Designing a small binder for the ribonuclease VapC

The site on this VapC ribonuclease, from Micrococcales, poses a mixed chemical problem. Its helices present greasy leucines among acidic and basic side chains, and a neighbouring loop offers polar backbone. A partner has to cover the greasy surface while compensating any polar groups it takes away from water.

Target sequence: MSDVPVVYVDTSALGALLVAQAETDALLDWLGRAPARLVSSDLLETELRRLAVREERDQAKVSALLDGVSLAALDRAAYRSAGLLPLPHLRTLDALHLEAALRLDVDAVLTYDNRLGEAARAVGLEVIAPGAVSASHPDSGGREIGGET

Starting binder, 74 residues with two helices: QKFSKSSNERKFFALQVAILLAIEVYEEIKELRRRLSSSDSDSDSEEDEEEELAALEAKFEKYMKLAIEFMKQL

Modelled complex:
Amino acid sequence: MSDVPVVYVDTSALGALLVAQAETDALLDWLGRAPARLVSSDLLETELRRLAVREERDQAKVSALLDGVSLAALDRAAYRSAGLLPLPHLRTLDALHLEAALRLDVDAVLTYDNRLGEAARAVGLEVIAPGAVSASHPDSGGREIGGET
Amino acid sequence: QKFSKSSNERKFFALQVAILLAIEVYEEIKELRRRLSSSDSDSDSEEDEEEELAALEAKFEKYMKLAIEFMKQL
Repeated sequence: MSDVPVVYVDTSALGALLVAQAETDALLDWLGRAPARLVSSDLLETELRRLAVREERDQAKVSALLDGVSLAALDRAAYRSAGLLPLPHLRTLDALHLEAALRLDVDAVLTYDNRLGEAARAVGLEVIAPGAVSASHPDSGGREIGGET
Repeated sequence: QKFSKSSNERKFFALQVAILLAIEVYEEIKELRRRLSSSDSDSDSEEDEEEELAALEAKFEKYMKLAIEFMKQL
């Protein structure tokens, strides 16, 4: 039995390690500090390699990043279940990520994509987004966890 | 035993990522330095490019410091 949290990572998270973003530093610090097992689906590999093509990054860098993540295949039932998720604003690829996270019984989702993050919370998964402080703070004072606003 | 091994695998992965990011920034620094040293673009954008270079150099140093920190923890 694994004693560490299992964390599903999506392309917005690993992409921030391929092409530096404002959140890259906090994510790298979290990665070096958190005792977590990183999992995802084969969709992540396709998306990350496509990102590297668009951004003209070395595919060897993508391979190095993927070596840190365990990837699961998605079968036809997973595709159907993702298509049936009752979250009308969730885009197709994010629905596949969310379905994969549910099937892998993860403890949390590491993502910077607001739509995937909101969907993950709606189905009861914790969202980890190191360095993404502006959305989780404060403005007019609503509570956010499980709330609607 | 398993915790120790799993923790070191994560820290080794974090070290590798820090190095990859530093290399990416270093390639950007080299490109900008080459442009500045051979530049005939006069002046008006040169100050902005020097600010960009300083920011990239700070980012490179930051990733190298993180890599050293992760290496010390292995």

All structures and binding effects here are computed, and it would take experiments to confirm them. Each round edits the reference, meaning the best design so far, and is judged against it.

1. Problem: What does Phe3→Leu do in a binder loop, where the phenylalanine has no lasting contact with the target? Solution: Predicted binding is about the same, so the starting design remains the reference. The leucine only grazes the target's Arg37, probably too lightly to matter.

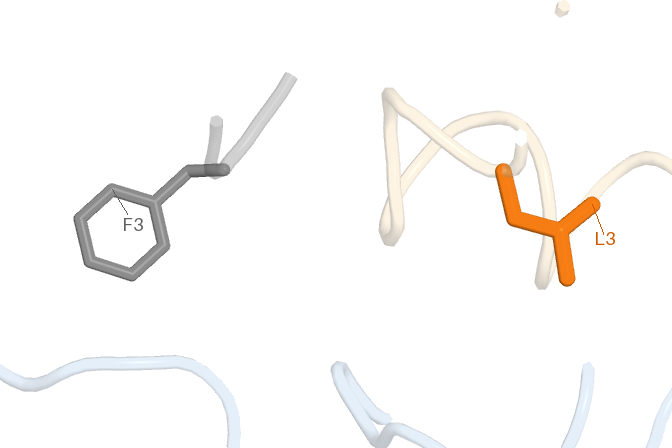
Phe3→Leu, with the old binder laid onto the new pose and no target residue near enough to draw; close-ups show old side chains in gray, new ones in orange and target residues in blue. The close-ups each come from a single predicted structure, whose polar contacts are dashed; some don't hold up in repeat predictions, and the text doesn't count them.

2. Problem: How do Phe3→Asp, Leu21→Tyr and Glu24→Tyr fare together? Phe3 is free of the target, but in the first helix Leu21 rests against the target's Leu17, Thr24 and Leu28, and Glu24 forms salt bridges with its Arg57 and Lys61. Solution: This is expected to be a much weaker binder, with no reliable pose, and is dropped. Crowding and lost charge pairing are both plausible causes, though no edit can be singled out.

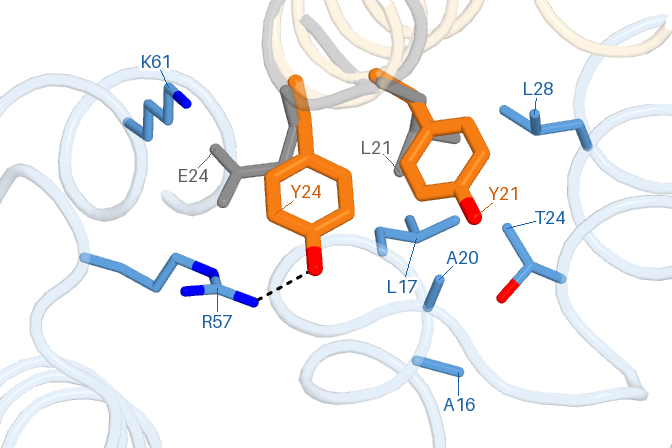
Leu21→Tyr and Glu24→Tyr, with target residues including Leu17, Thr24, Arg57 and Lys61.

3. Problem: Does Lys11→Arg matter, given that this first-helix lysine just brushes the target's Gly32? Solution: Binding is expected to stay level, and the reference stands. Arginine keeps the positive charge and finds no steady partner, so little seems to be gained or lost.

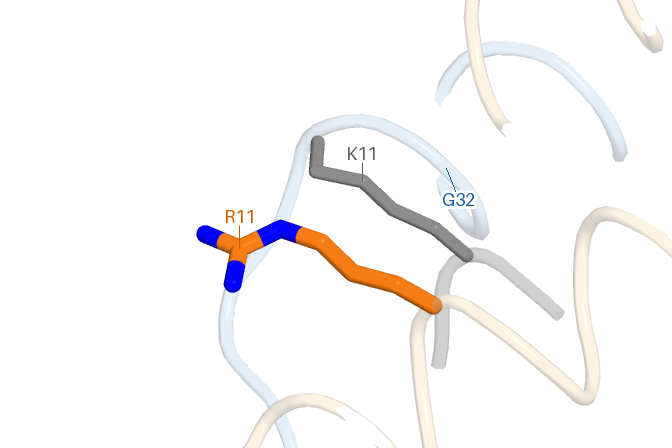
Lys11→Arg beside the target's Gly32.

4. Problem: What comes of Phe13→Tyr in the first helix, where the ring lies against the target's Leu31, Leu65 and Gly68? Solution: The variant is expected to be a stronger binder and becomes the reference. Tyrosine keeps those contacts, reaches the target's Leu38 and hydrogen-bonds to the backbone of its Leu65. The likely benefit is a polar anchor added without giving up the ring. Elsewhere, binder Phe3 and Arg10 gain contact with the target's Arg37 and Ala34, respectively.

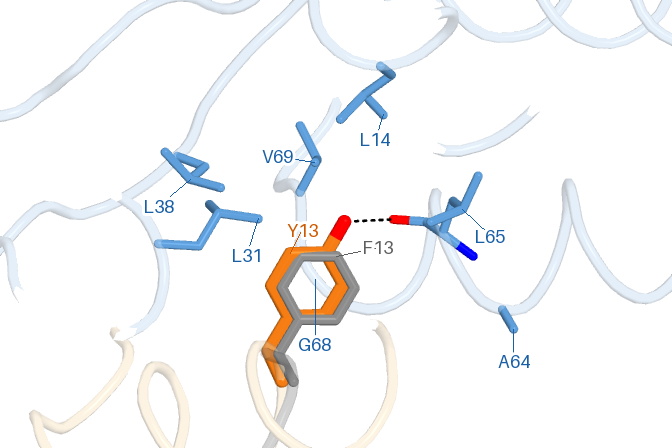
Phe13→Tyr among the target's Leu31, Leu38, Leu65 and Gly68.

5. Problem: What about Leu21→Tyr with two second-helix edits, Lys62→Gln and Phe70→Leu? Leu21 touches the target's Leu17 and Thr24, Lys62 pairs with its Asp25, and Phe70 covers its Leu28 and Gly32. Solution: A far weaker binder is expected, and the edits are discarded. The complex cannot be modelled with confidence. Tyr21 is shared with round 2, but removing a charge and an aromatic ring could hurt too.

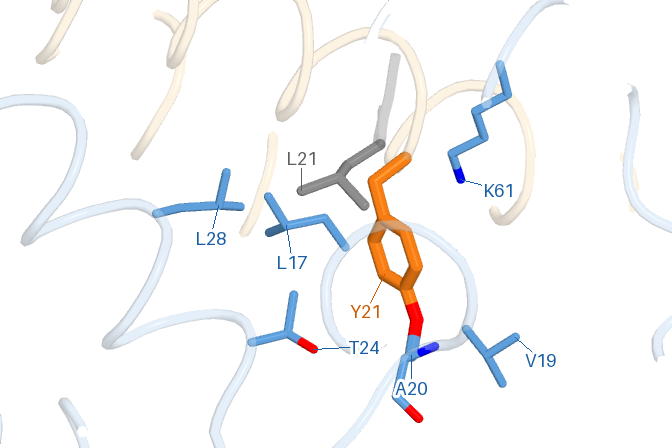
Leu21→Tyr near the target's Leu17, Ala20, Thr24 and Leu28.

6. Problem: What follows from Phe3→Leu, Arg10→Ala and Val17→Ala? Phe3 now touches the target's Arg37 and Val39. In the first helix, Arg10 hydrogen-bonds to the target's backbone at Leu31 and Ala34, while Val17 nestles among its Leu17, Leu28 and Leu65. Solution: The reference stays, since this is expected to be a much weaker binder and its placement is uncertain. Alanine can neither make side-chain hydrogen bonds nor fill valine's space, and either loss might be responsible.

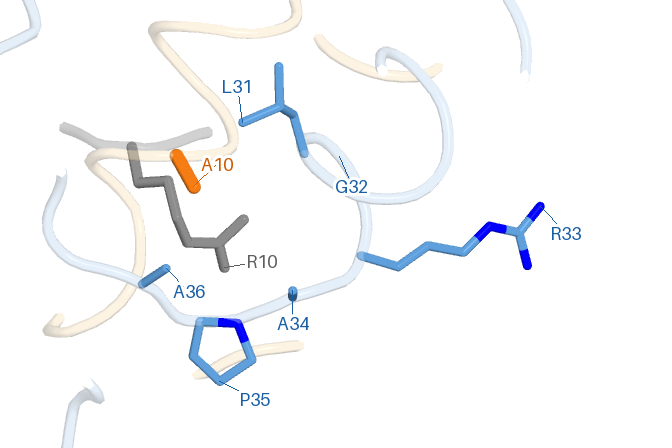
Arg10→Ala alongside the target's stretch from Leu31 to Ala36.

7. Problem: How does the second helix take Leu66→Phe, where the leucine meets the target's Leu28? Solution: The result is expected to be a stronger binder and takes over as the reference. Phenylalanine holds the target's Leu28 and extends to its Asp29, suggesting that a broad ring covers this helix better. Binder Arg10 also shifts its packing from the target's Ala34 and Pro35 to Leu31.

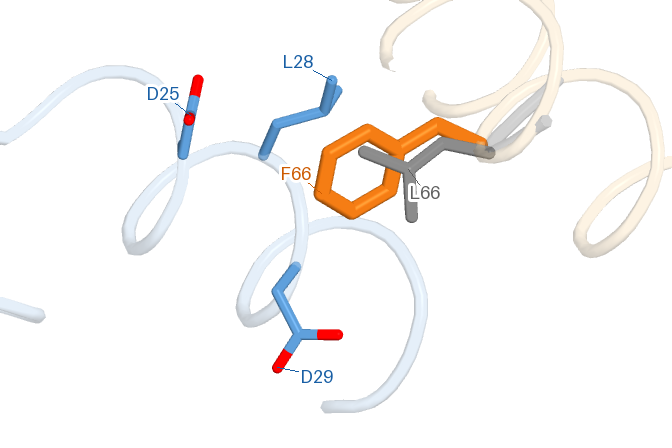
Leu66→Phe with the target's Asp25, Leu28 and Asp29.

8. Problem: What is the combined effect of Lys11→Ile, Leu21→Met and Lys62→Glu? Lys11 skims the target's Gly32, Leu21 contacts its Leu17 and Thr24, and Lys62 makes the salt bridge to its Asp25. Solution: This combination is expected to be a weaker binder and is set aside. Ile11 still only skims the glycine, and Met21 adds the target's Ala20. Glu62 puts a negative charge beside the target's Asp25, so repulsion is a likely contributor, though it is not tested alone.

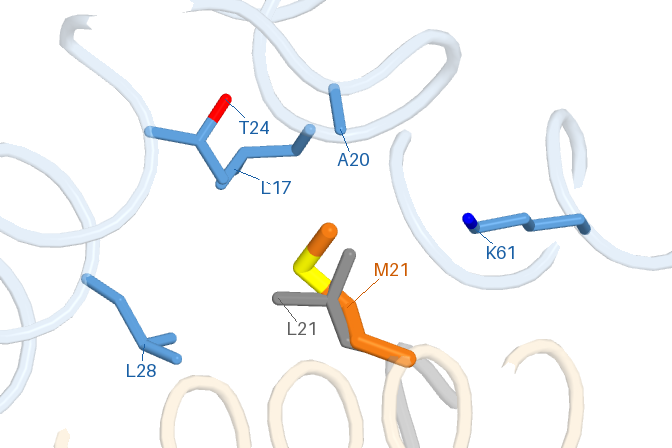
Leu21→Met with the target's Leu17, Ala20 and Thr24.

9. Problem: Where do Arg10→Gln, Glu24→Asp and Phe66→Trp lead? Arg10 lies against the target's Trp30 and Leu31 and bonds to its backbone at Leu31, Ala34 and Ala36. Glu24 pairs with the target's Arg57, and Phe66 sits on its Leu28 and Asp29. Solution: Together they give what is expected to be a stronger binder, and all three enter the reference. Gln10 retains the backbone bonds to the target's Leu31 and Ala34, Asp24 pairs with its Lys61, and Trp66 spreads onto its Asp25. Wider coverage or better charge pairing could explain the gain, but the credit belongs to the set.

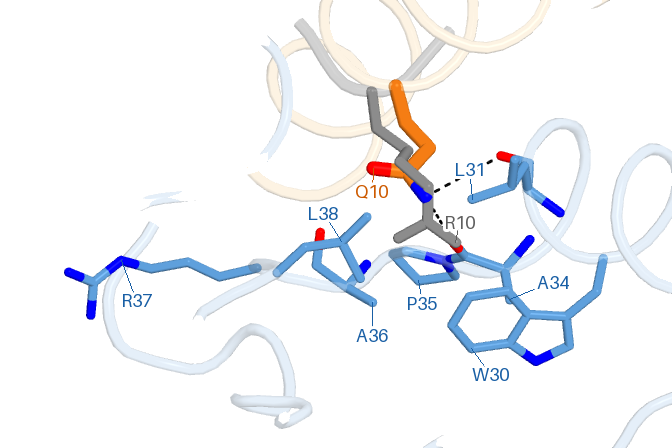
Arg10→Gln with target residues including Trp30, Leu31, Ala34 and Ala36.

10. Problem: Does Ile23→Glu change anything at a first-helix position with no stable target contact? Solution: No real change in binding is predicted, and the reference keeps isoleucine. The glutamate comes only to the fringe of the target's Lys61, apparently too loosely for their opposite charges to help.

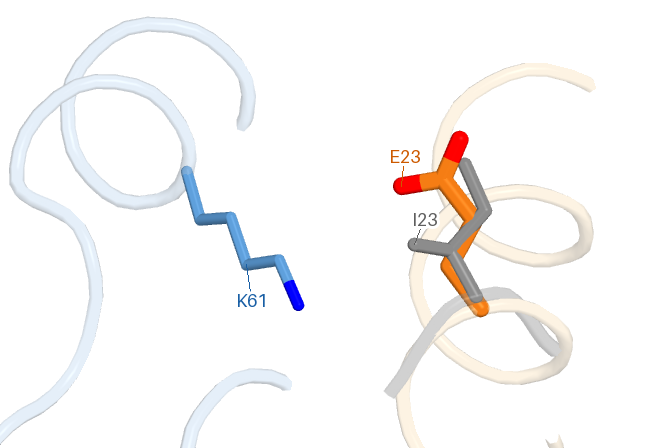
Ile23→Glu near the target's Lys61.

11. Problem: What do Ser6→Met and Ala18→Met do? The loop serine grazes the target's Val4, and the first-helix alanine touches its Leu28. Solution: The pair is expected to bind about as well as the reference and is not kept. Met6 settles against the target's Gly32, Arg33 and Pro35, while Met18 stays on its Leu28. Other contacts appear, but binder Phe70 leaves that same leucine, so gains and losses may cancel.

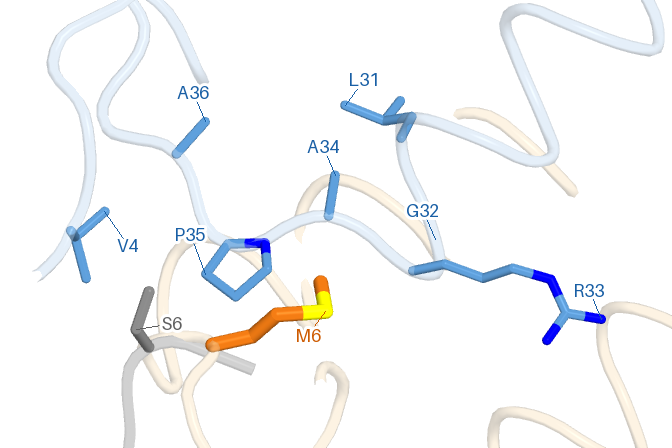
Ser6→Met with target residues including Val4, Gly32, Arg33 and Pro35.

12. Problem: How does Leu20→Val fare in the first helix, where leucine lightly touches the target's Lys61, Ala64 and Leu65? Solution: Predicted binding holds steady, leaving the reference as it is. Valine leans on the target's Lys61, and either hydrophobic side chain seems adequate here.

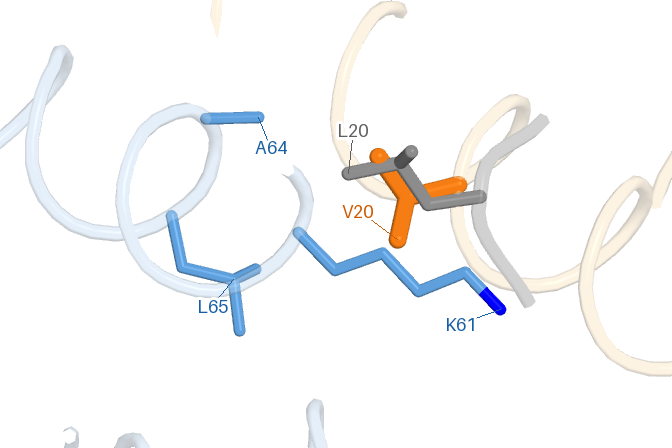
Leu20→Val with the target's Lys61, Ala64 and Leu65.

13. Problem: What happens with Tyr13→Gln and Gln16→Tyr? Tyr13 contacts the target's Leu31, Leu38, Leu65 and Gly68 and bonds to its backbone, while Gln16, a turn along the helix, has no steady partner. Solution: The swap is expected to make a much weaker binder and is rejected. Gln13 retains the target's Leu31 and Gly68 but loses both other leucines and the hydrogen bond. Tyr16 reaches the target's Ala64, which probably cannot make up for that.

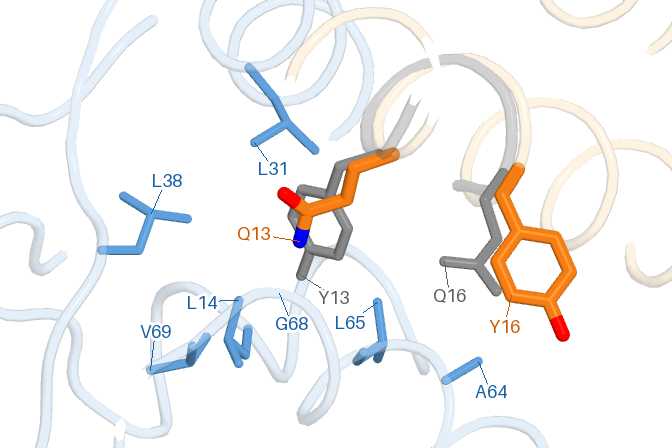
Tyr13→Gln and Gln16→Tyr, with target residues including Leu31, Leu38, Ala64 and Leu65.

14. Problem: What does Leu21→Phe do by itself, where leucine meets the target's Leu17 and Thr24? Solution: A much weaker binder is expected, so leucine stays. The ring keeps both contacts and adds the target's Ala20, yet binder Ala18 loses the target's Leu28 and binder Tyr63 loses its hydrogen bond to the target's Asp25. The extra bulk probably disturbs the surrounding fit, which would also suit the results with tyrosine and methionine here.

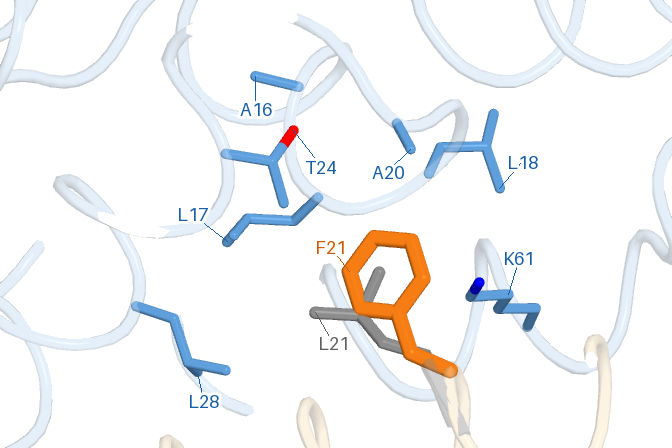
Leu21→Phe with target residues including Leu17, Ala20, Thr24 and Leu28.

15. Problem: Does Phe3→Ile register, with this loop residue having no persistent target contact in the current reference? Solution: The variant is expected to be a comparable binder and is not adopted. Isoleucine finds no partner either, consistent with a peripheral position.

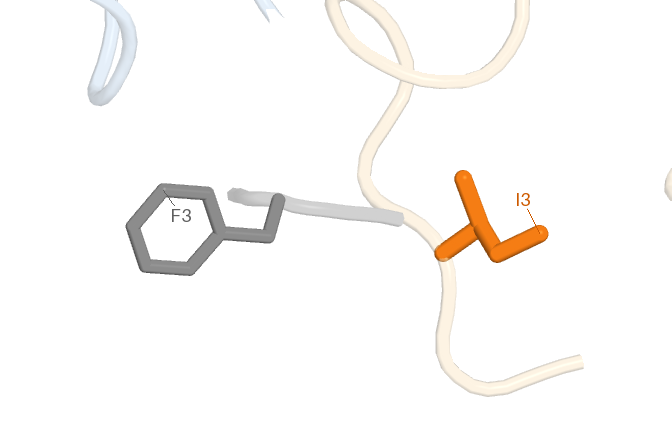
Phe3→Ile, with the old binder laid onto the new pose and no target residue close enough to show.

16. Problem: What about Lys2→Asn and Ser6→Ala in the loop, plus Ser38→Thr in the first helix? Of these binder residues, only Ser6 reaches the target, glancing off its Val4. Solution: Expected binding is essentially unchanged, as is the reference. None of the new side chains engages the target steadily, and a new contact between binder Gln10 and the target's Pro35 seems to count for little.

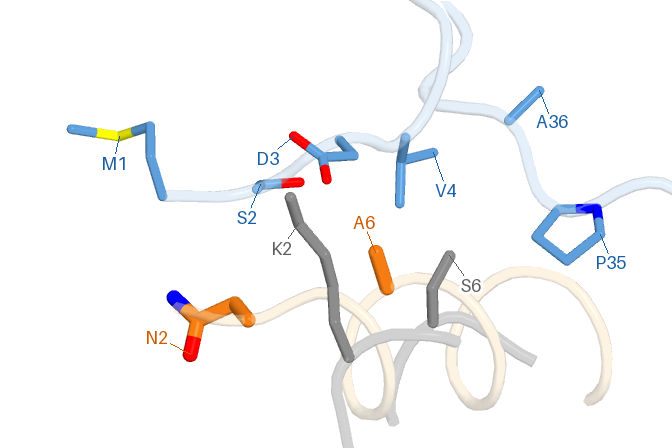
Ser6→Ala and Lys2→Asn, with the target's Met1 to Val4, Pro35 and Ala36.

17. Problem: How do Lys2→Arg and Tyr13→Glu turn out? Lys2 has no regular partner, while Tyr13 lies among the target's Leu31, Leu38 and Leu65, bonded to the backbone of Leu65. Solution: This is expected to be a far weaker binder, with no trustworthy pose, and goes no further. The likelier culprit is Glu13, which would trade the ring for a charge among leucines, although it is not tested alone.

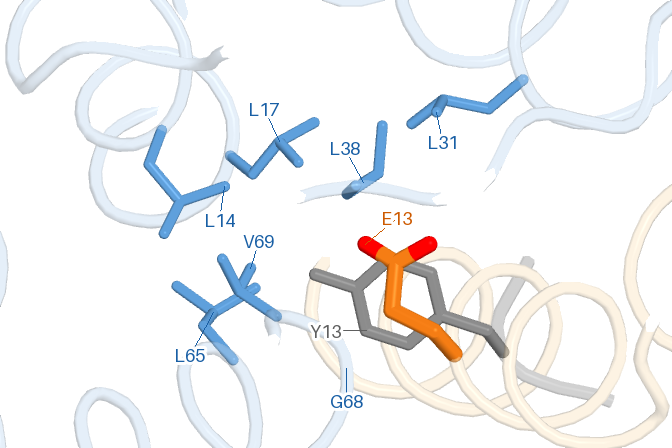
Tyr13→Glu among target residues including Leu31, Leu38, Leu65 and Gly68.

18. Problem: What results from Lys11→Leu and Gln73→Met, one on each helix, where both old residues only brush the target's Gly32? Solution: The pair is expected to give a stronger binder and becomes the reference. Leu11 sits snugly on the target's Gly32, Met73 lightly touches its Gly32 and Arg33, and binder Trp66 gains a hydrogen bond to its Asp29. Glycine leaves room that nonpolar side chains can plausibly cover, but the two contributions cannot be separated.

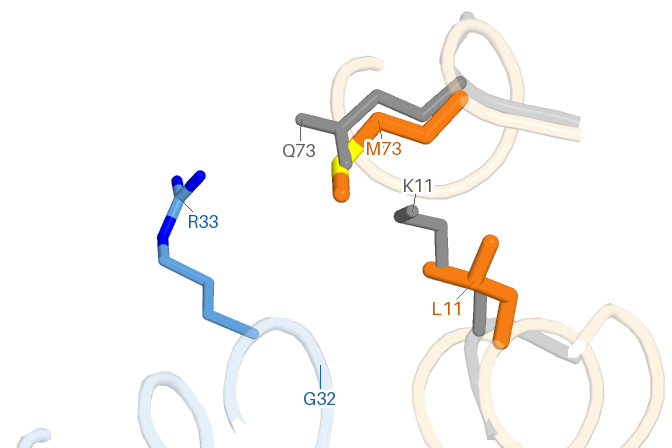
Gln73→Met and Lys11→Leu with the target's Gly32 and Arg33.

The round 18 design is the best overall. It carries Arg10→Gln, Lys11→Leu, Phe13→Tyr, Glu24→Asp, Leu66→Trp and Gln73→Met, has a confidently modelled interface, and is expected to be a much stronger binder than the starting design.

Final sequence: QKFSKSSNEQLFYALQVAILLAIDVYEEIKELRRRLSSSDSDSDSEEDEEEELAALEAKFEKYMKWAIEFMKML

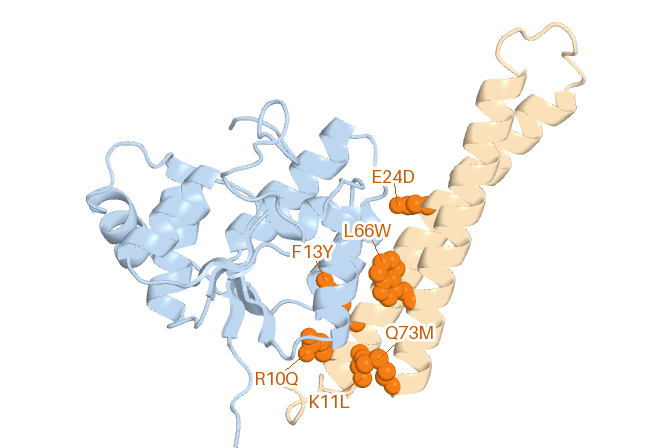
The whole final complex, with the target in pale blue, the binder in pale orange and side chains that differ from the start as orange spheres.

For this target, the predictions favor a close hydrophobic fit edged with polar anchors. The clearest preferences are for tyrosine at binder position 13, covering the target's leucines and bonding to its backbone, and an aromatic ring at 66 over the target's Leu28 and Asp29. Binder Ala14, Val17, Ala18, Tyr63 and Phe70 complete the packing around the target's Leu28 and Leu31, and position 21 does best with leucine.

Around that core, the favored designs have a hydrogen-bond donor at binder position 10 for the target's backbone, an acid at 24 for its Lys61, lysine at 62 for its Asp25, and nonpolar residues at 11 and 73 near its Gly32. These preferences are less certain because they rest on combined edits.

The predictions argue against a ring at binder position 21 and, more tentatively, against glutamine or glutamate at 13, an acid at 62, and trimming both 10 and 17 to alanine. Edits in the binder's opening loop, or at 20 and 23, show little predicted benefit.